The target is a terminase from Comamonadaceae.

Target sequence: MMNSPFMQHMARVSAEREAITSGGGPMSGSAYEMVLAQLYEHTQTLKAIQSVERKVEVKRGMLADYSAYLEGVLAADTGAADQVVTTLMVWHIDAASYDTALQLADYIVRHKLSLPDRFERNVATLLVEEFGEAALKGRMEPGEAGLILAKVAEMTDPLDAHDQARAKLYKAMGYALADRLQDAESDYKTLSLEQAQGAHALLTRALELHAQIGVKKDLERLERRVKELTPPDPST

Starting nanobody, numbered sequentially along its chain: QVQLQESGGGLVQAGGSLRLSCVASGRTFSLNIMVWFRQAPGKERKFVAAIIVSVTNYAESVKGRFTISRDNAKNTVHLQMNSLKPEDTAVYYCHSVTFSGSLQYWGKGTQVTVSS

The two are predicted to dock like this:
Amino acid sequence: MMNSPFMQHMARVSAEREAITSGGGPMSGSAYEMVLAQLYEHTQTLKAIQSVERKVEVKRGMLADYSAYLEGVLAADTGAADQVVTTLMVWHIDAASYDTALQLADYIVRHKLSLPDRFERNVATLLVEEFGEAALKGRMEPGEAGLILAKVAEMTDPLDAHDQARAKLYKAMGYALADRLQDAESDYKTLSLEQAQGAHALLTRALELHAQIGVKKDLERLERRVKELTPPDPST
Amino acid sequence: QVQLQESGGGLVQAGGSLRLSCVASGRTFSLNIMVWFRQAPGKERKFVAAIIVSVTNYAESVKGRFTISRDNAKNTVHLQMNSLKPEDTAVYYCHSVTFSGSLQYWGKGTQVTVSS
């Protein structure tokens, strides 16, 4: 059940004002404390759910309760340390709400916010791994995966992330470019030179970062495709 | 929607260096695959280098001598060409492809001539 438009407006304005007042320090204020208490209650609800599929469904239903707060914090753009913003970024990824997840990720990265200790990963490692895995598991629309993954790569490129996690992102990007996410049985014979060269570069980088990433056959097929598209001089 | 403009070509002696630039107009540049191609007189257009975000790929004939890089703040891709050989003489084209491959853009080209 959604709050009234007036109540949503007031929640957004209060969050914005508290973010401005907090500046670059820890987030504080009564609107923040109310949302943080709600986050605690929702986290307890999710802990009681055993089924991963059910947990995702319930989590998806919870996201709207944070929209006004998140809009206010993003509008202020002050980078106050904020456990709600960082937790909700992760929940939006889990719920396949990638547009909002990317907006929150941009804010978190630009302001160098840290994840709560319970996530046990830095922001860059979490982003490259969770988005990469989501694409590889077929949770992204294949026609949109390339753009989503490219945004994550650009955002995280200057950041330090675990090699194995970043390898997942590069594998996912290579598969998106090579139309492999759309066709798991692809033999790469329809790829353009740009697609084949780009996918080969991405999968090579993934293999360099993680030898067990599982792309060696893909690389062999891509190399064959590149050779088909790059004929030798006819006079030899 | 995207327009590409190359610059930095010219005449250089073998062993010399040139730096090509490709400036893109339009706002989706940073997420596109950026590619340099070259075309020698009477030959087919050939791949030189590509950059996807920060991941690069090179033709074997230029590895170790050429470096592709991207400056997203300026919507510019560069090709640093060192140890130039007469065989590198060509018109160099900047090429931009969306990640889906459905939209492709070409620059007008810039001439590079390497004298013996």

Nothing here was measured: the structures and all effects on binding are a model's predictions.

## Variant 1: L31W

How does L31W, in the nanobody's CDR1, compare with the starting design, our first baseline?

Result: The variant is a poorer predicted binder. L31 packs against the target's A150, K151 and E154. Tryptophan keeps these contacts, reaches L147 and adds a hydrogen bond to E154, so the contacts alone do not explain the loss. The rigid ring may fit awkwardly against this helix.

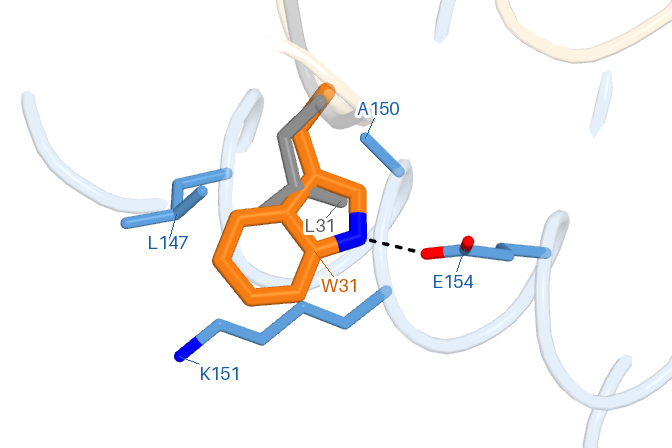
L31W beside target L147, A150, K151 and E154, with the old side chain gray, the new one orange and target residues blue. In every panel, a dashed line is a polar contact in that particular model; the text goes by what most predictions agree on, which may be fewer bonds.

## Variant 2: V35G and I52M

What happens with V35G in CDR1 and I52M in CDR2?

Result: The pair is computed to be strongly unfavorable. Glycine gives up V35's marginal contact with the target's E194, while methionine meets G198 and L202 just as isoleucine did. The binder's N57 also loses a hydrogen bond to target Q197. Both edits remove a β-branched side chain, which may loosen the binding face, but their effects cannot be separated.

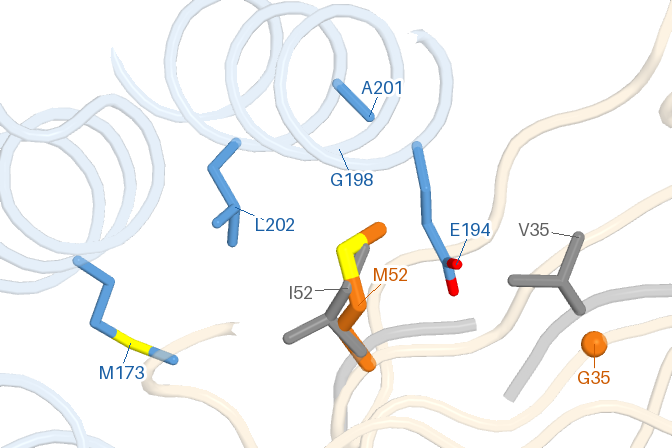
I52M and V35G with target M173, E194, G198, A201 and L202.

## Variant 3: L31D and N57L

How does the binder respond to L31D in CDR1 with N57L in CDR2?

Result: It becomes a much poorer predicted binder. In the baseline, L31 lies against the target's E154 and N57 hydrogen-bonds to the side chain and backbone of Q197. The variant cannot be placed reliably, so its contacts are unknown. Aspartate could be repelled by E154, and leucine may suit the polar Q197 badly.

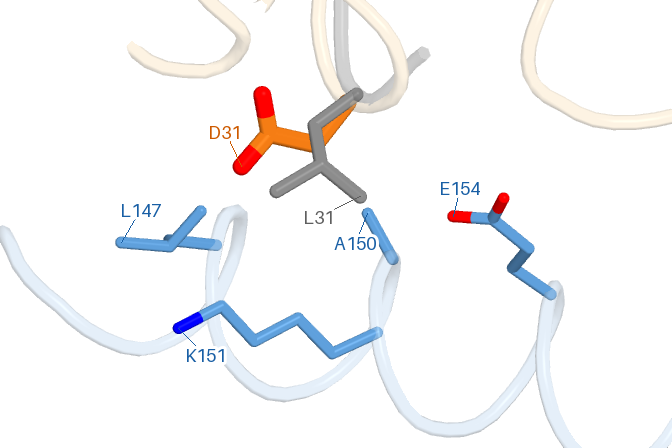
L31D with target L147, A150, K151 and E154.

## Variant 4: I33L

Does swapping isomers in CDR1, I33L, matter?

Result: Yes, the edit is computed to be favorable, and it enters the baseline. I33 touches only the target's L177, whereas leucine also reaches E194 and G198. Branching farther from the backbone probably helps it span these helical surfaces. Elsewhere, the binder's F47 gains contact with L193, while its F37 loses E194 and its I52 loses G198.

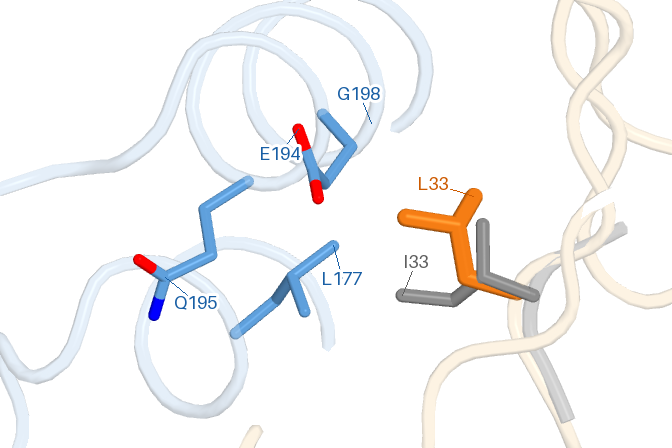
I33L with target L177, E194, Q195 and G198.

## Variant 5: V55D and F99Y

What follows from V55D in CDR2 and F99Y in CDR3?

Result: This is a far poorer predicted binder, with no dependable pose. The baseline's V55 nestles among target Y170, A201, L202 and R205, and its F99 covers G146, A150, A176 and L177. Both sites are largely nonpolar, so burying a carboxylate or a hydroxyl could be costly, even with R205 nearby.

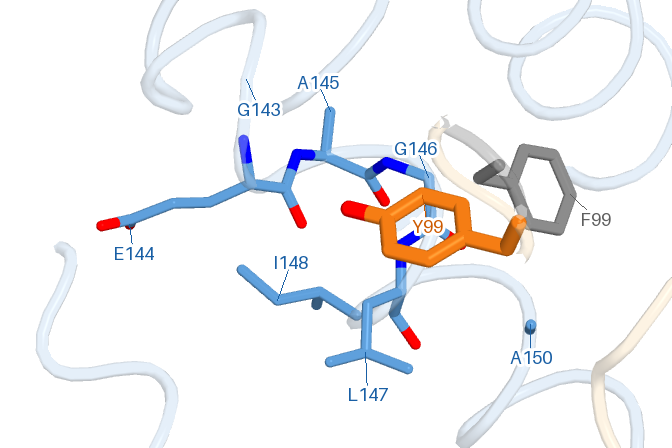
F99Y, with the variant laid onto the earlier design's pose, beside target G143, E144, A145, G146, L147, I148 and A150.

## Variant 6: I52V

What is the effect of shortening a CDR2 side chain with I52V?

Result: Predicted binding is essentially unchanged, and the baseline stays. Valine rests on the target's L202 as isoleucine does. It remains hydrophobic and β-branched, and isoleucine's extra carbon appears to add little.

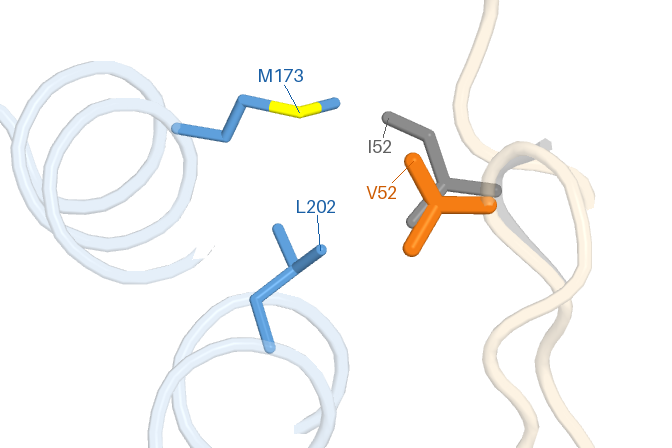
I52V with target M173 and L202.

## Variant 7: S54R and V55F

How do the neighboring CDR2 edits S54R and V55F fare?

Result: Together they are computed to be highly unfavorable. The baseline's S54 hydrogen-bonds to the target's D157, and V55 sits between Y170 and L202. Arginine could in principle pair with D157, but no convincing pose emerges. Either larger side chain might overcrowd this loop's site.

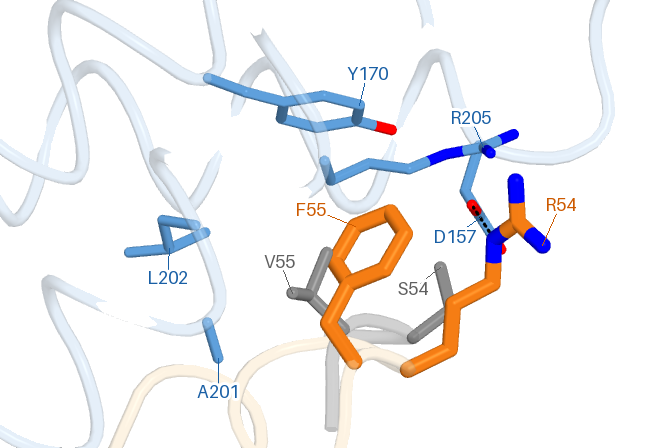
V55F and S54R with target D157, Y170, A201, L202 and R205.

## Variant 8: V55F and F99W

What if V55F in CDR2 is paired with F99W in CDR3?

Result: A much poorer predicted binder emerges, and its position on the target is uncertain. Both edits keep hydrophobic character but add volume, where V55 already meets target A201 and L202 and F99 lies close against G146 and A150. Crowding is plausible at either site.

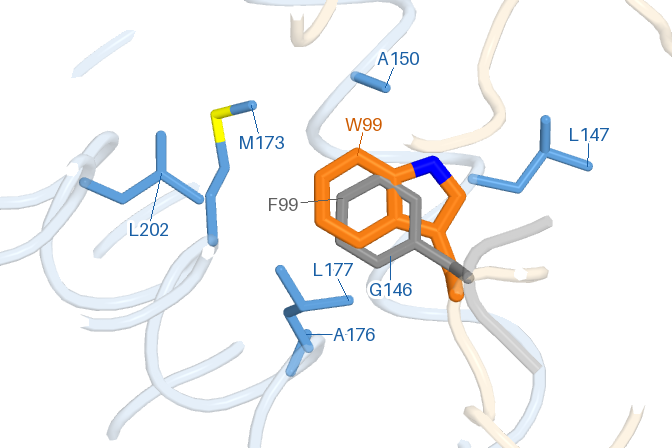
F99W with target G146, L147, A150, M173, A176, L177 and L202.

## Variant 9: L33I and N57D

What comes of restoring isoleucine in CDR1, L33I, alongside N57D in CDR2?

Result: The combination is computed to be very unfavorable. I33 keeps the target's L177 but loses E194 and G198, reversing what variant 4 gained there. D57 still touches A201 but forms neither hydrogen bond to Q197. The reversion probably accounts for part of the loss, and an unpaired charge at 57 may add to it.

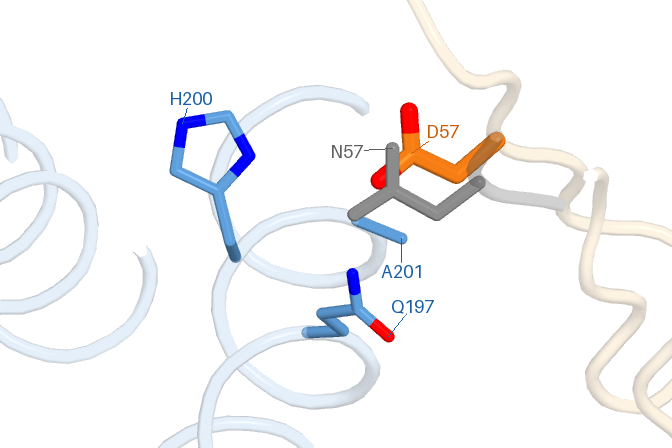
N57D with target Q197, H200 and A201.

## Variant 10: I52L

How does the isomer swap I52L play out in CDR2?

Result: It yields a poorer predicted binder. Leucine keeps the contact with the target's L202 and adds one with M173, so lost packing is not the evident cause. Since valine is tolerated here, the position may prefer β-branching to extra reach.

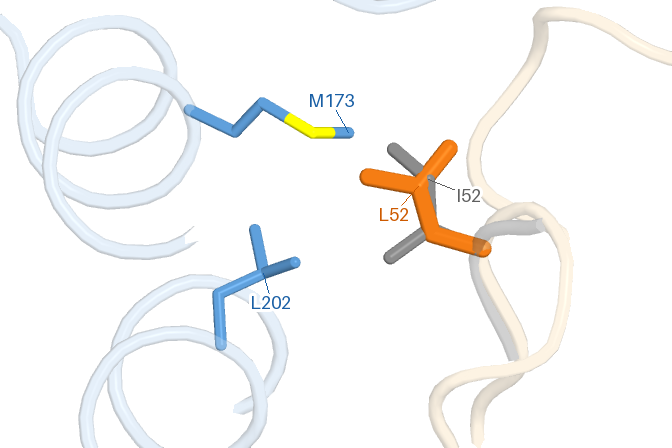
I52L with target M173 and L202.

## Variant 11: V53Y and F99W

What do V53Y in CDR2 and F99W in CDR3 do together?

Result: They make a far poorer predicted binder, for which no pose can be trusted. In the baseline, V53 lies against the target's A153 and D157, and F99 against the patch around G146 and L177. Either new ring could hold the binder away from the surface, and neither is tested alone here.

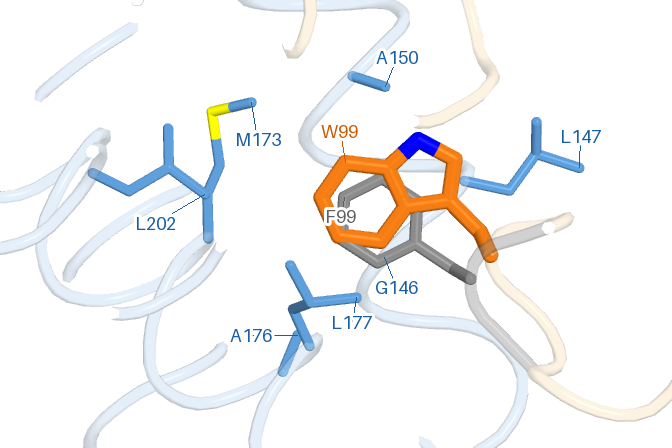
F99W with target G146, L147, A150, M173, A176, L177 and L202.

## Variant 12: N57Y and F99Y

How do two tyrosines, N57Y in CDR2 and F99Y in CDR3, compare with the baseline?

Result: They are computed to be unfavorable by a wide margin. Y57 retains the target's A201 but not the hydrogen bonds to Q197. Y99 hydrogen-bonds to the backbone of M173, yet leaves A150 and L177. The binder's V53 also shifts from D157 to E154, suggesting that accommodating the tyrosines disturbs the wider fit.

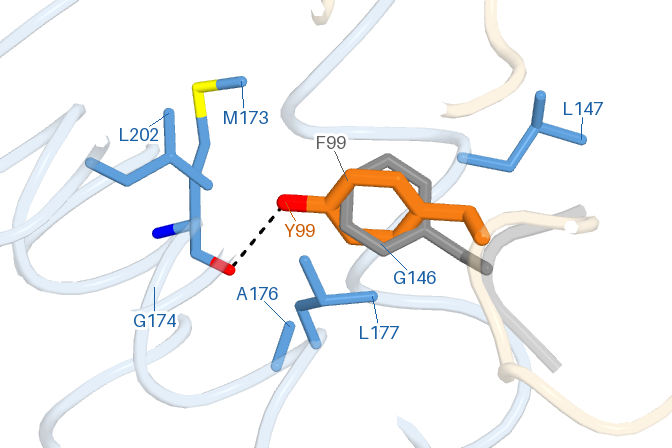
F99Y with target G146, L147, M173, G174, A176, L177 and L202.

## Variant 13: L31K and V97F

What changes with L31K in CDR1 and V97F in CDR3?

Result: The pair is computed to be about neutral and is not carried forward. Lysine preserves leucine's packing on target L147, A150 and K151 while forming a salt bridge with E154. F97 extends valine's contact with E194 to L177 and Q195. Both edits may be tolerated, or one may offset the other.

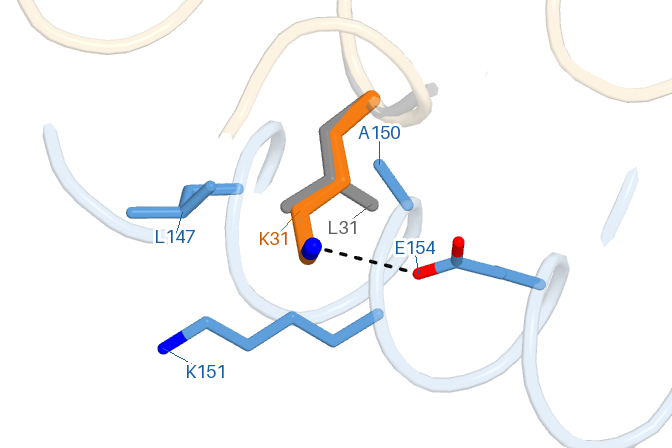
L31K with target L147, A150, K151 and E154.

## Variant 14: T28S and N32D

What is the effect of T28S and N32D, both in CDR1?

Result: The variant is a better predicted binder and becomes the baseline. Neither position touches the target consistently, before or after, so contacts offer no explanation. Loop shape or the added negative charge might matter, but neither edit can be credited alone.

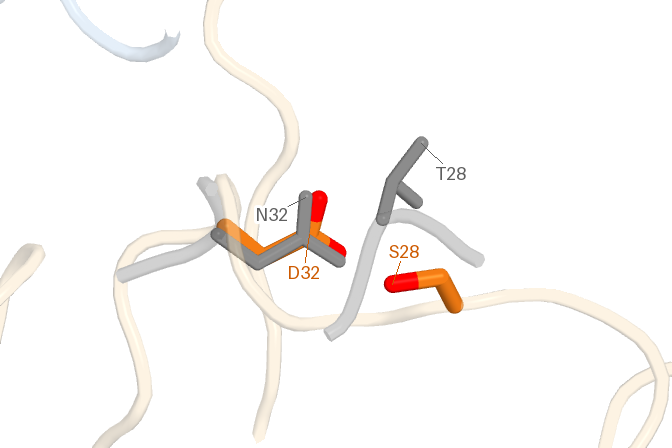
T28S and N32D, with no target residue near enough to be drawn.

## Variant 15: V53W

How does V53W in CDR2 fare on its own?

Result: This edit is computed to be severely unfavorable. Valine fits against the target's A153 and D157, whereas the tryptophan variant has no reliable placement. Together with the tyrosine in variant 11, this suggests there is too little room for an aromatic ring.

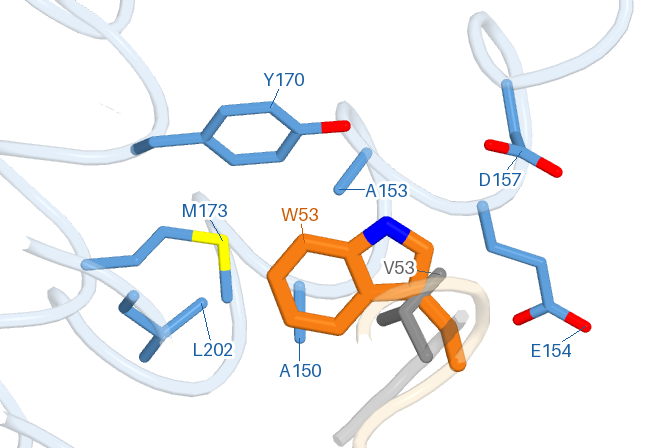
V53W with target A150, A153, E154, D157, Y170, M173 and L202.

## Variant 16: N57G and F99M

What happens when N57G in CDR2 accompanies F99M in CDR3?

Result: The pair gives a better predicted binder, and both edits are kept. Glycine forfeits the hydrogen bonds to the target's Q197 and only grazes A201. Methionine retains G146 and L177 but drops phenylalanine's contacts with A150, M173 and A176. Meanwhile, the binder's L33 picks up G198 and its F37 meets L193. Less bulk may let the surfaces settle together, though either edit could be responsible.

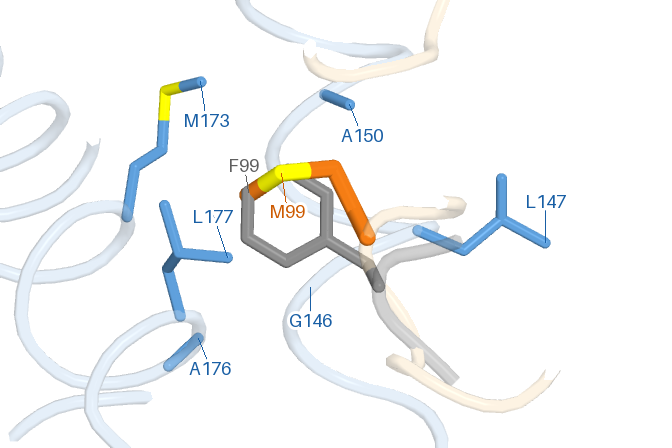
F99M with target G146, L147, A150, M173, A176 and L177.

## What the target wants

The best design overall is variant 16, which carries T28S, N32D, I33L, N57G and F99M. It is a far better predicted binder than the starting nanobody, and its interface is modelled with confidence.

Final sequence: QVQLQESGGGLVQAGGSLRLSCVASGRSFSLDLMVWFRQAPGKERKFVAAIIVSVTGYAESVKGRFTISRDNAKNTVHLQMNSLKPEDTAVYYCHSVTMSGSLQYWGKGTQVTVSS

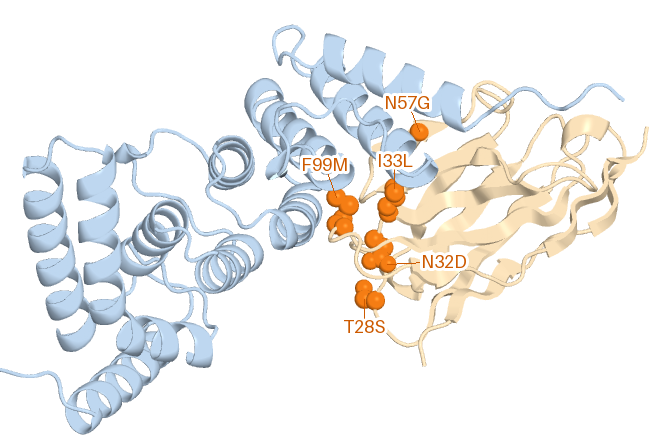
The whole final complex, with the target pale blue, the binder pale orange and side chains that differ from the start as orange spheres.

The predictions favor modest hydrophobic side chains against the target's helices. On the binder, that means leucine at 31 along L147 to E154, leucine at 33 across L177, E194 and G198, isoleucine or valine at 52 on L202, and valines at 53 and 55. Methionine at 99 is favored together with glycine at 57, so hydrogen bonds from 57 to Q197 appear dispensable. The S28 and D32 pair is favored without any steady contact.

Polar binder residues meet the target's acids: S30 bonds to E154, S54 to D157 and H95 to E194, while framework K43 and K46 form salt bridges with D233 in a loop. Framework F37 and F47 pack on L193. The importance of these contacts was never tested in isolation.

The predictions argue against tryptophan at 31 or 53 and leucine at 52. With less certainty, because the edits came in pairs, they also discourage aromatics at 55 and 57, larger rings at 99, arginine at 54, glycine at 35, and aspartate at 31, 55 or 57. Here, a close fit appears to matter more than added contacts.